Reading an antibody interface with a thioredoxin domain-containing protein

The starting design is an antibody Fv, made of heavy (HC) and light (LC) variable domains, that sits across loops and an adjoining helix of a thioredoxin domain-containing protein from unclassified Candidatus Nanohaloarchaea. Its structures are predicted, and every binding outcome is computed from such structures rather than measured.

Target sequence: MTHDIDDVGFSAPAVTENDIFEYEFEGEGTTVLAFFPGAFTSVCTEEMCEFRDSLSELNDLGAEVLGVSVDTPFSLNEFREQYNLNFKLVSDNRKEIIDQYNVRTDFLEMGFTGLAQRAIFIVNDGEVVYSQVMDDPENLPDLDDLREALKEFSE

Starting design: VH: QVQLQQPGAELVKPGASVKLSCKASGYTSIIYTMNWVKQRPGQGLEWIGNILYYIGETNYNERFKSKATLTVDTSSSTAYMQLSSLTSDDSAVYYCARLDLDRPSQFYWGQGTLVTVSA VL: EIVMTQAAPSVPVTPGESVSISCRSSKSLLYDDGKNALYWFLQRPGQSPQLLIYRASNRASGVPDRFSGSGSGTAFTLRISRVEAEDVGVYYCLQVMFGKLTFGAGTKLELK

The two are predicted to dock like this:
């Protein structure tokens, strides 16, 4: 599944500490894409805070981190501010990125359709080289496994 | 861990209204539904409706649309259900039950409030 | 409106036996992503309902592995292997499609 993604690039609104802007992702270098179902949900908050707390370590391994959800950029900006998230959040409000990475899922318990399945990908120089896609939304990705995979590209 | 606190019992007169509370404590997200469920003595579970906590959006079982009104008070982490125009058919245990968006294995239930409608 | 049917109102069982409880939905509960919007609960006498199975086949935290769920679409089964005395109670299936919930009528598990 992960190696079926031929075109890794996308354009979408993104948020950082100082700005909401149109962001172009081309896949050069090493990037961790962290897909999550929605801002302010229980497990998503825990996951994004773990990435925040690990960011300097991940940067030392040569990776940038992008959080991706289908929330509007305004909701993502509030989420970033409330939890002091220190990496870029990408708004896939048009749901094109979740389809591109084949991580579209539903939460019909609340009547929500077309959200991002919890997943992480490493994109290295235009290619997806690693993934964890969580079948159960309660399961957090294994960040120790992610760090081990990233060491392969820091050399 | 989430805990849901409900009063044990309410005794009310026919024709009156009652407002039942369900107070959440422990770690809580803001994206969840609070569901309300009726169970008459010796009978099964009947879903009344739910409310999406932060947004306040409600869904009702059609049979309860004119009977129940669901609200939340986010400042006190409390969900409410008001039952109107009470009759003996409304005598039942009423549960609140919480479901988080991304924790489907954790469908938490309160202990229930016994409502007795008696002249 | 989705109707949930549990055809058996009660099932007698001898401790140590295995038992299956059936649940049918009037409409498919299958998501586009291959998941089913079907939950199973146990209500023991005098207690609140307890979640056993979520999304048709996943055991909730703390539920023994003798409980398993199966099925897809419109037909679902809860299987209890090696029934114990503590398993006595009423078993409910629940659909959670599109933010609206419907319980089945319940199946009472009774020891012989």
């Amino acid at each position: 599944m992960t190696h079926d993604i031929d075109d890794v690039g996308f354009s979408a609104p993104a948020v950082t500490e100082n700005d909401i802007f149109e962001y172009e992702f081309e896949g050069e270098g090493t990037t961790v894409l962290a897909f999550f179902p929605g801002a302010f949900t229980s497990v998503c908050t825990e996951e994004m805070c773990e990435f925040r707390d690990s960011l300097s370590e991940l940067n030392d391994l040569g990776a940038e981190v992008l959080g991706v959800s289908v929330d509007t950029p305004f909701s993502l900006n509030e989420f970033r501010e409330q939890y002091n998230l220190n990496f870029k959040l990408v708004s896939d409000n048009r749901k094109e990125i979740i389809d591109q990475y084949n991580v579209r899922t539903d939460f019909l318990e609340m009547g929500f359709t077309g959200l991002a399945q919890r997943a992480i990908f490493i994109v290295n120089d235009g290619e997806v080289v690693y993934s964890q896609v969580m079948d159960d939304p309660e399961n957090l990705p294994d960040l120790d496994d992610l760090r081990e995979a990233l060491k392969e590209f820091s050399e | 861990q989430v805990q849901l606190q409900q009063p044990g019992a309410e005794l009310v007169k026919p024709g009156a209204s009652v407002k039942l509370s369900c107070k959440a404590s422990g770690y809580t997200s803001i994206i969840y539904t609070m569901n309300w469920v009726k169970q008459r003595p010796g009978q099964g579970l009947e879903w009344i409706g739910n409310i999406l906590y932060y947004i306040g959006e409600t869904n009702y079982n059609e049979r309860f649309k004119s009977k129940a009104t669901l609200t939340v008070d986010t400042s006190s982490s409390t969900a409410y259900m008001q039952l109107s125009s009470l009759t003996s058919d409304d005598s039942a245990v009423y549960y609140c039950a919480r479901l988080d968006l991304d924790r489907p294995s954790q469908f938490y239930w309160g202990q229930g409030t016994l409502v007795t409608v008696s002249a | 409106e989705i109707v949930m049917t549990q055809a058996a109102p009660s099932v007698p069982v001898t401790p140590g036996e295995s038992v299956s409880i059936s649940c049918r939905s009037s409409k498919s509960l299958l998501y586009d992503d291959g998941k089913n919007a079907l939950y199973w609960f146990l209500q023991r006498p005098g207690q609140s309902p307890q979640l056993l199975i979520y999304r048709a086949s996943n055991r909730a935290s703390g539920v023994p592995d003798r409980f398993s769920g199966s099925g897809s679409g419109t037909a679902f089964t809860l299987r209890i292997s090696r029934v114990e005395a503590e398993d006595v109670g009423v078993y409910y299936c629940l659909q959670v499609m599109f933010g609206k919930l419907t319980f089945g009528a319940g199946t009472k598990l009774e020891l012989k």

Numbering runs sequentially along each chain. In CDR-H3, HC Leu101 rests against target Thr41, Phe107, Met110 and Phe112, while HC Asp102 and Arg103 form salt bridges with target Arg118 and Glu46, respectively. CDR-H1 lies along target Phe40 to Ser42, and the LC loops surround target Leu108 and Glu109. Each round edits the working design, the best so far.

What does HC Asp100Gly do to the starting design? Predicted affinity falls sharply. This CDR-H3 aspartate only grazes target Ser42 and Met110, yet the variant cannot be placed reliably. Such slight contact does not explain the loss; glycine may make the loop too flexible to present its neighbours.

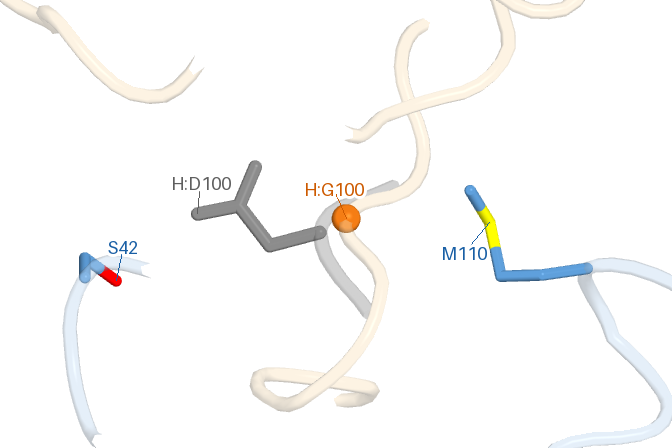
HC Asp100Gly near target Ser42 and Met110, with the old side chain gray, the new one orange and target residues blue. Here and below, any dashes link polar atoms that lie close in one sampled model; only those that persist from model to model count as bonds in the text.

How does HC Ser29Tyr + Gln106Tyr fare? The predicted effect is strongly negative. HC Ser29 in CDR-H1 lies against target Thr41 and Ser42, and HC Gln106 in CDR-H3 brushes target Glu138. With both tyrosines, no dependable complex emerges. A ring may not fit where serine sits, but either edit could be responsible.

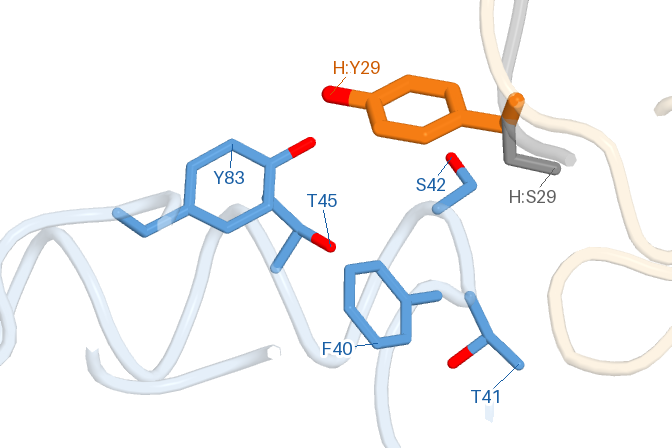
HC Ser29Tyr beside target Phe40, Thr41 and Ser42.

What follows from LC Val96Leu + Phe98Asp in CDR-L3? Predicted affinity rises, and this becomes the working design. LC Leu96 still touches target Glu109, though valine's backbone hydrogen bond is gone. LC Asp98 gives up the ring's contact with target Leu108 but keeps the backbone bond to it. Elsewhere, HC Ser29 and Ile30 gain hydrogen bonds to the backbone of target Ser42 and Phe40, so the pair may help by letting the whole Fv settle differently.

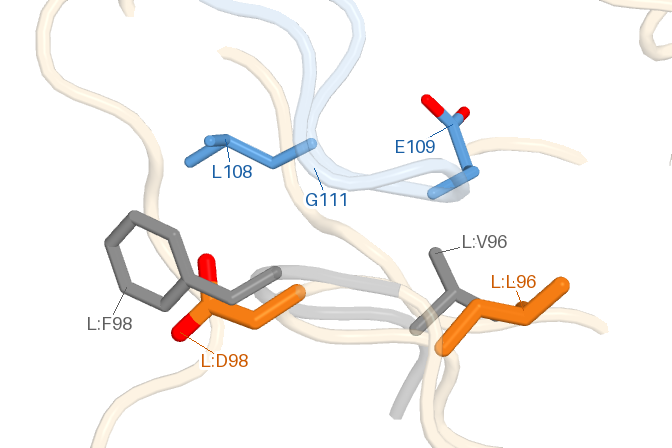
LC Val96Leu + Phe98Asp with target Leu108, Glu109 and Gly111.

What happens with HC Thr33Ser? Predicted affinity is about the same, and the working design stays. Both residues touch target Met110 from CDR-H1, so threonine's methyl group seems dispensable, even though the newly gained CDR-H1 hydrogen bonds lapse.

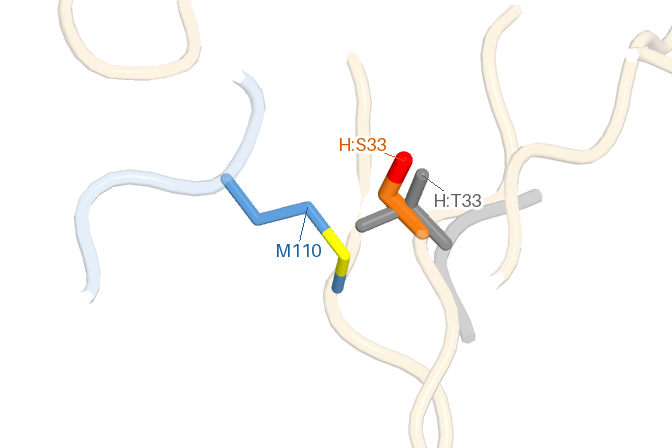
HC Thr33Ser next to target Met110.

How does the model judge HC Asp102Ser + Ser105Leu? It finds the variant far less likely to bind. HC Asp102 hydrogen-bonds to target Thr41 and the backbone of Ser42 through Cys44, besides pairing with target Arg118. HC Ser105 hydrogen-bonds to target Glu138. The edits remove a charge and a hydroxyl suited to those partners, and the placement becomes uncertain.

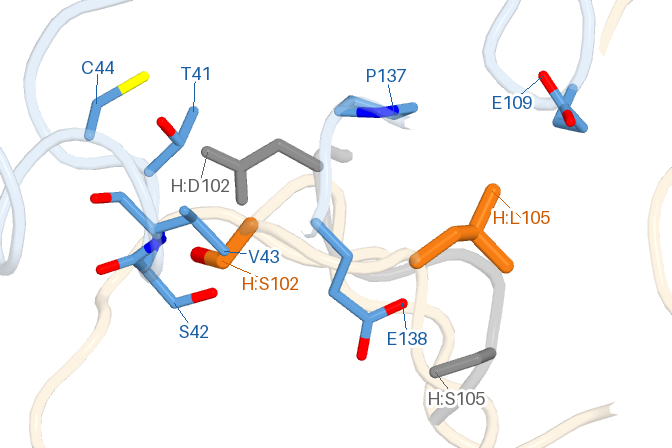
HC Asp102Ser + Ser105Leu laid onto the earlier design's pose, with target Thr41 to Cys44 and Glu138.

What about LC Arg55Val + Gly99Arg? Predicted affinity decreases steeply. LC Arg55 in CDR-L2 forms a salt bridge with target Glu109, and LC Gly99 bonds backbone to backbone with target Leu108. The variant has no trustworthy binding mode. Lost charge pairing, crowding by the new arginine, or both could account for this.

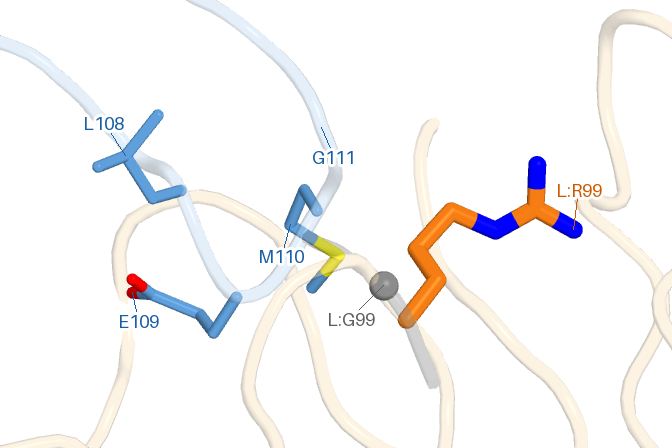
LC Gly99Arg beside target Leu108 to Gly111.

Where does HC Arg103Gly lead? To a large fall in predicted affinity. The arginine pairs with target Glu46, hydrogen-bonds to target Ser42 and lies along target Val43 and Glu138. Glycine offers neither charge nor reach, and the model no longer settles on a complex.

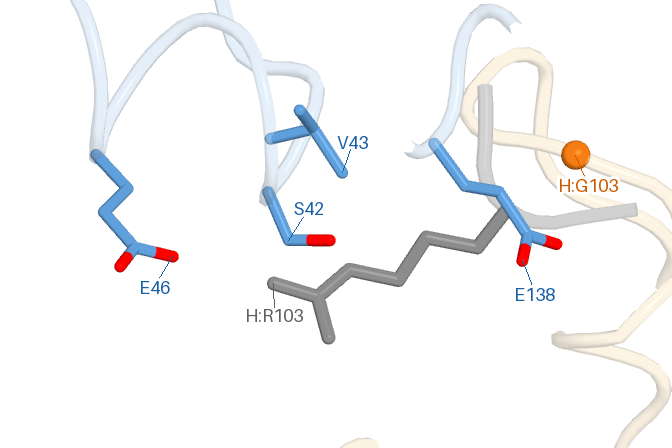
HC Arg103Gly with target Ser42, Val43, Glu46 and Glu138.

What does HC Asp102Ser do on its own? The predicted effect is again strongly negative. The docking is unreliable even with HC Ser105 intact, so this edit is enough to produce a loss like the earlier pair's. A carboxylate can accept hydrogen bonds from several backbone amides while attracting target Arg118, which a short, neutral serine probably cannot match.

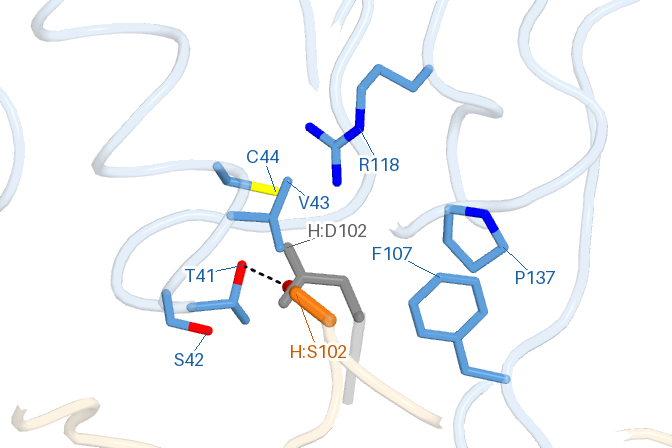
HC Asp102Ser among target Thr41 to Cys44 and Arg118.

How does HC Leu99Pro + LC Arg55Leu compare? Predicted affinity decreases. HC Pro99 keeps leucine's contact with target Met110, while LC Leu55 touches target Glu109 without a salt bridge. The Fv shifts, LC Lys35 pairs with that glutamate instead, and HC Ser29 loses hydrogen bonds to the target. The substitute bridge may compensate only partly, or proline may distort CDR-H3.

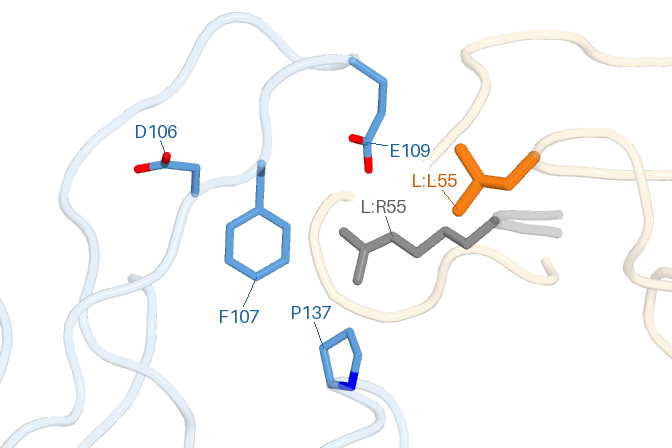
LC Arg55Leu near target Glu109 and Pro137.

What is the result of HC Arg103Phe? The design is much less likely to bind, by the model. The ring still reaches target Ser42, Val43 and Glu138, but the hydrogen bond to Ser42 and the salt bridge to target Glu46 disappear. Together with the glycine result, this suggests that the site needs arginine's charge and hydrogen bonding, and that bulk is insufficient.

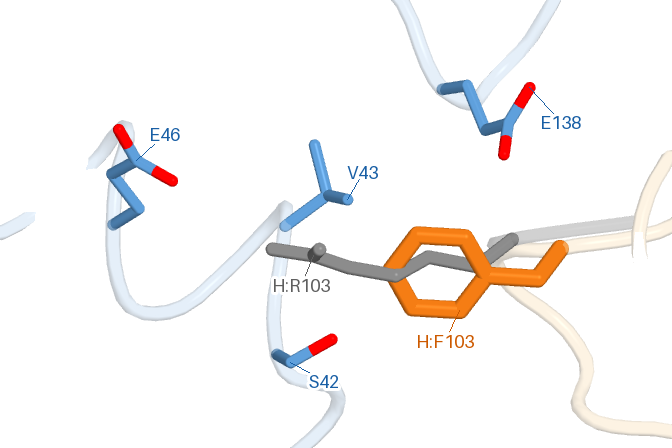
HC Arg103Phe with target Ser42, Val43, Glu46 and Glu138.

And HC Thr33Val? Predicted affinity falls. Valine keeps the contact with target Met110, and the bonds lost elsewhere match those lost with serine, so they do not explain the difference. LC Asp33 does approach the like-charged target Asp106. The hydroxyl shared by serine and threonine may also matter, although it shows no bond to the target.

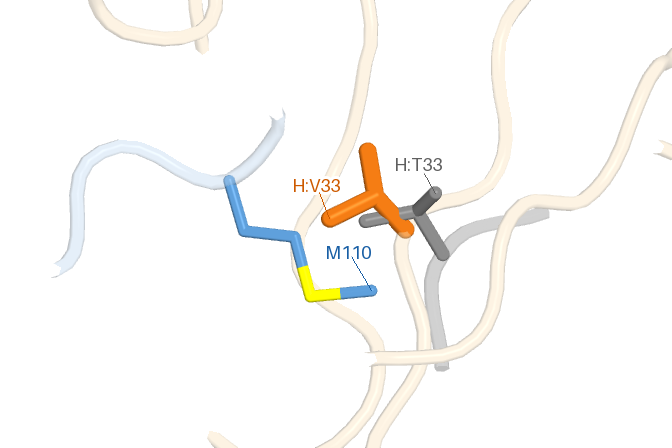
HC Thr33Val next to target Met110.

What comes of HC Ile55Tyr + LC Gly99Ala? The predicted effect is positive, and both edits enter the working design. LC Ala99 preserves the backbone bond to target Leu108 and adds contact with target Met110, while HC Ile31 now reaches target Phe112. Neither residue at HC position 55, in CDR-H2, touches the target consistently. A methyl group beside methionine is a plausible benefit, but the round cannot divide the credit.

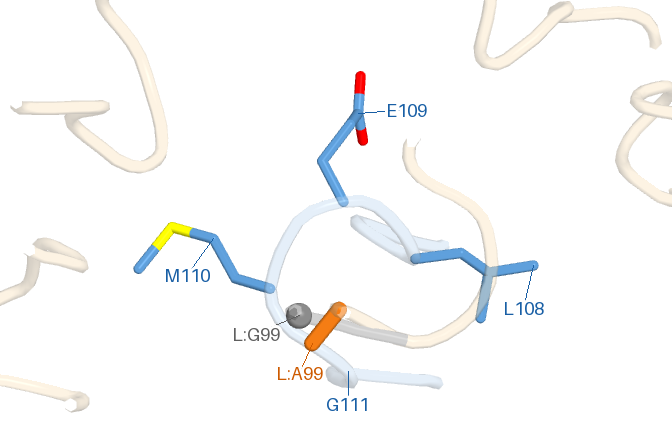
LC Gly99Ala beside target Leu108 to Gly111.

How does HC Leu101Lys + Asp102Ala turn out? Predicted affinity falls a long way, and the complex is poorly defined. Lysine brings a charge to leucine's largely nonpolar site among target Phe107, Met110 and Phe112. Alanine removes the carboxylate that holds target Arg118 and the nearby backbone. Given the serine result at HC position 102, the lysine's share is unknown.

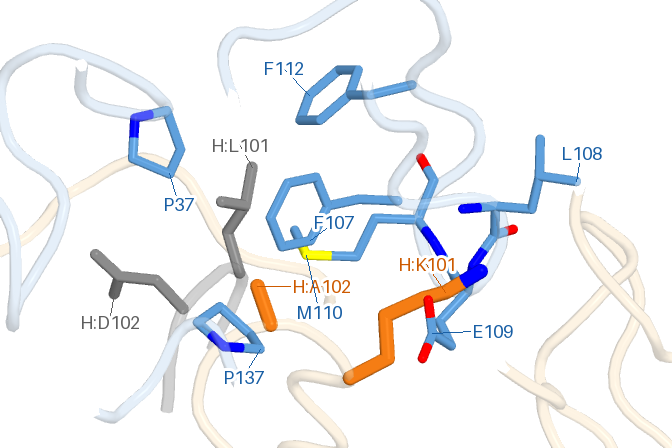
HC Leu101Lys + Asp102Ala laid onto the earlier design's pose, with target Phe107, Met110 and Phe112.

What changes with HC Ile31Val + Leu101Phe? The variant is less likely to bind, by the model. The shorter HC Val31 keeps target Thr41 but loses target Phe112. HC Phe101 retains leucine's partners and extends to target Pro37 and Leu115, while HC Ser29 loses its hydrogen bond to the target Phe40 backbone.

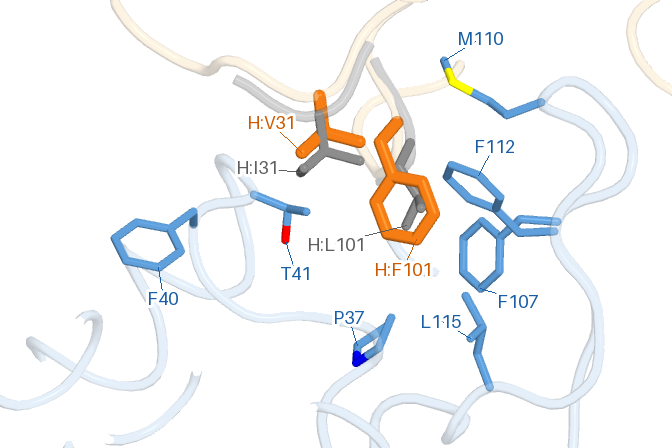
HC Ile31Val + Leu101Phe with target Pro37, Thr41, Phe107, Met110, Phe112 and Leu115.

What does HC Leu101Phe do alone? Predicted affinity decreases here too, so the valine is not needed for a loss. The ring again reaches target Pro37 and Leu115, while HC Ser29 loses its hold on target Phe40 to Ser42. The larger side chain may fill its site at the cost of displacing CDR-H1.

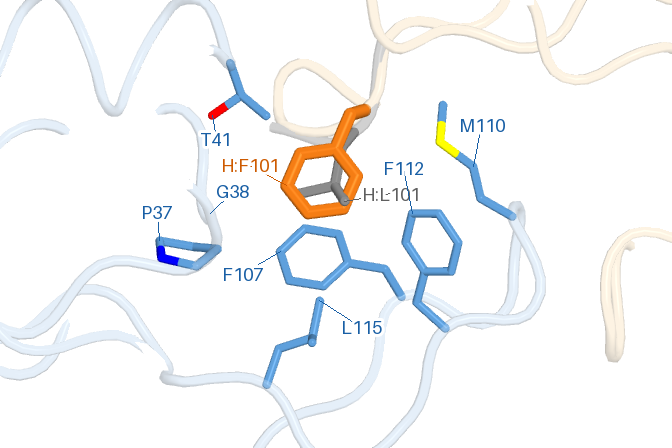
HC Leu101Phe among target Pro37, Phe107, Met110, Phe112 and Leu115.

What is the effect of LC Asp33Glu in CDR-L1? Predicted affinity increases, and the working design takes up the edit. Aspartate's hydrogen bond to target Thr105 goes, and glutamate finds no lasting partner. Its neighbour LC Asp32 gains a hydrogen bond to the target Asp106 backbone, and HC Leu99 regains target Met110, though some bonds to target Glu109 are lost. The benefit seems indirect, and these exchanges do not clearly explain it.

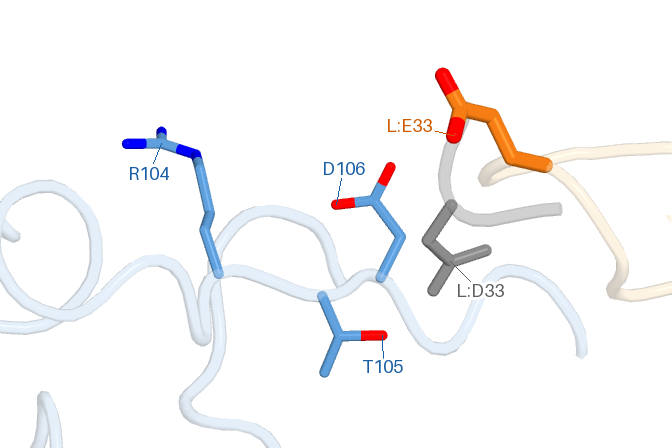
LC Asp33Glu near target Arg104, Thr105 and Asp106.

How does HC Ile30Val + LC Tyr31Gln perform? The predicted effect is negative. HC Val30 only skims target Phe40 and lacks isoleucine's backbone bond to it. LC Gln31 keeps tyrosine's hydrogen bonds to target Leu108 and Glu109 but loses its broader contact with target Asp106 and Glu109. Both edits reduce surface coverage, and either could explain the decline.

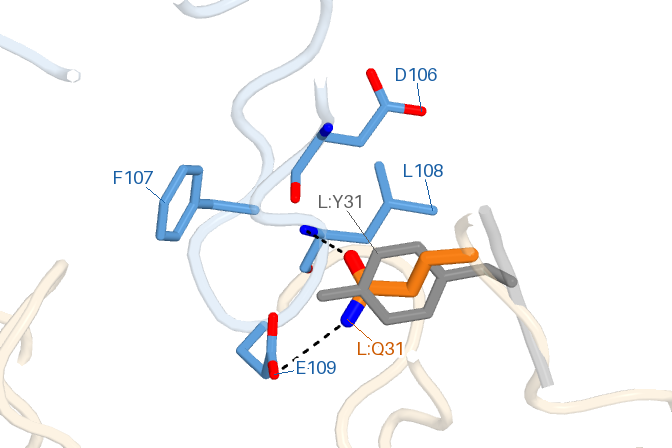
LC Tyr31Gln beside target Asp106 to Glu109.

The best design overall carries HC Ile55Tyr and LC Asp33Glu + Val96Leu + Phe98Asp + Gly99Ala. By the model, it is far more likely to bind than the start, and its interface is predicted with confidence.

Final design: VH: QVQLQQPGAELVKPGASVKLSCKASGYTSIIYTMNWVKQRPGQGLEWIGNILYYYGETNYNERFKSKATLTVDTSSSTAYMQLSSLTSDDSAVYYCARLDLDRPSQFYWGQGTLVTVSA VL: EIVMTQAAPSVPVTPGESVSISCRSSKSLLYDEGKNALYWFLQRPGQSPQLLIYRASNRASGVPDRFSGSGSGTAFTLRISRVEAEDVGVYYCLQLMDAKLTFGAGTKLELK

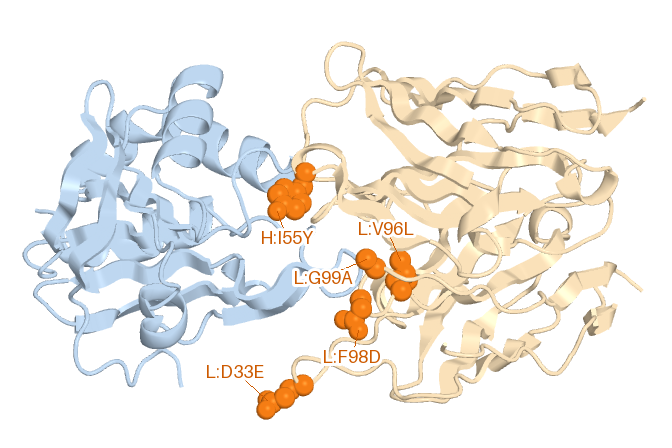
The final complex, with the target pale blue, the binder pale orange and side chains that differ from the start shown as orange spheres.

The predictions favor an interface carried by CDR-H3: aspartate at HC 102 for target Arg118 and the Ser42 to Cys44 backbone, arginine at HC 103 for target Glu46, and leucine at HC 101 among target Phe107, Met110 and Phe112. They also favor keeping HC Asp100, despite its slight contact, and threonine or serine at HC 33. Paired edits give weaker support for a small HC 29, isoleucine at HC 30, tyrosine at LC 31, arginine at LC 55 facing target Glu109, and alanine at LC 99 beside target Met110. Around the target Leu108 loop, the best design keeps backbone bonds from CDR-L3, with leucine at LC 96, aspartate at LC 98 and, in CDR-L1, glutamate at LC 33. The model argues against neutralizing the CDR-H3 charges, putting valine at HC 33, or enlarging HC 101 to phenylalanine merely to touch more of the target.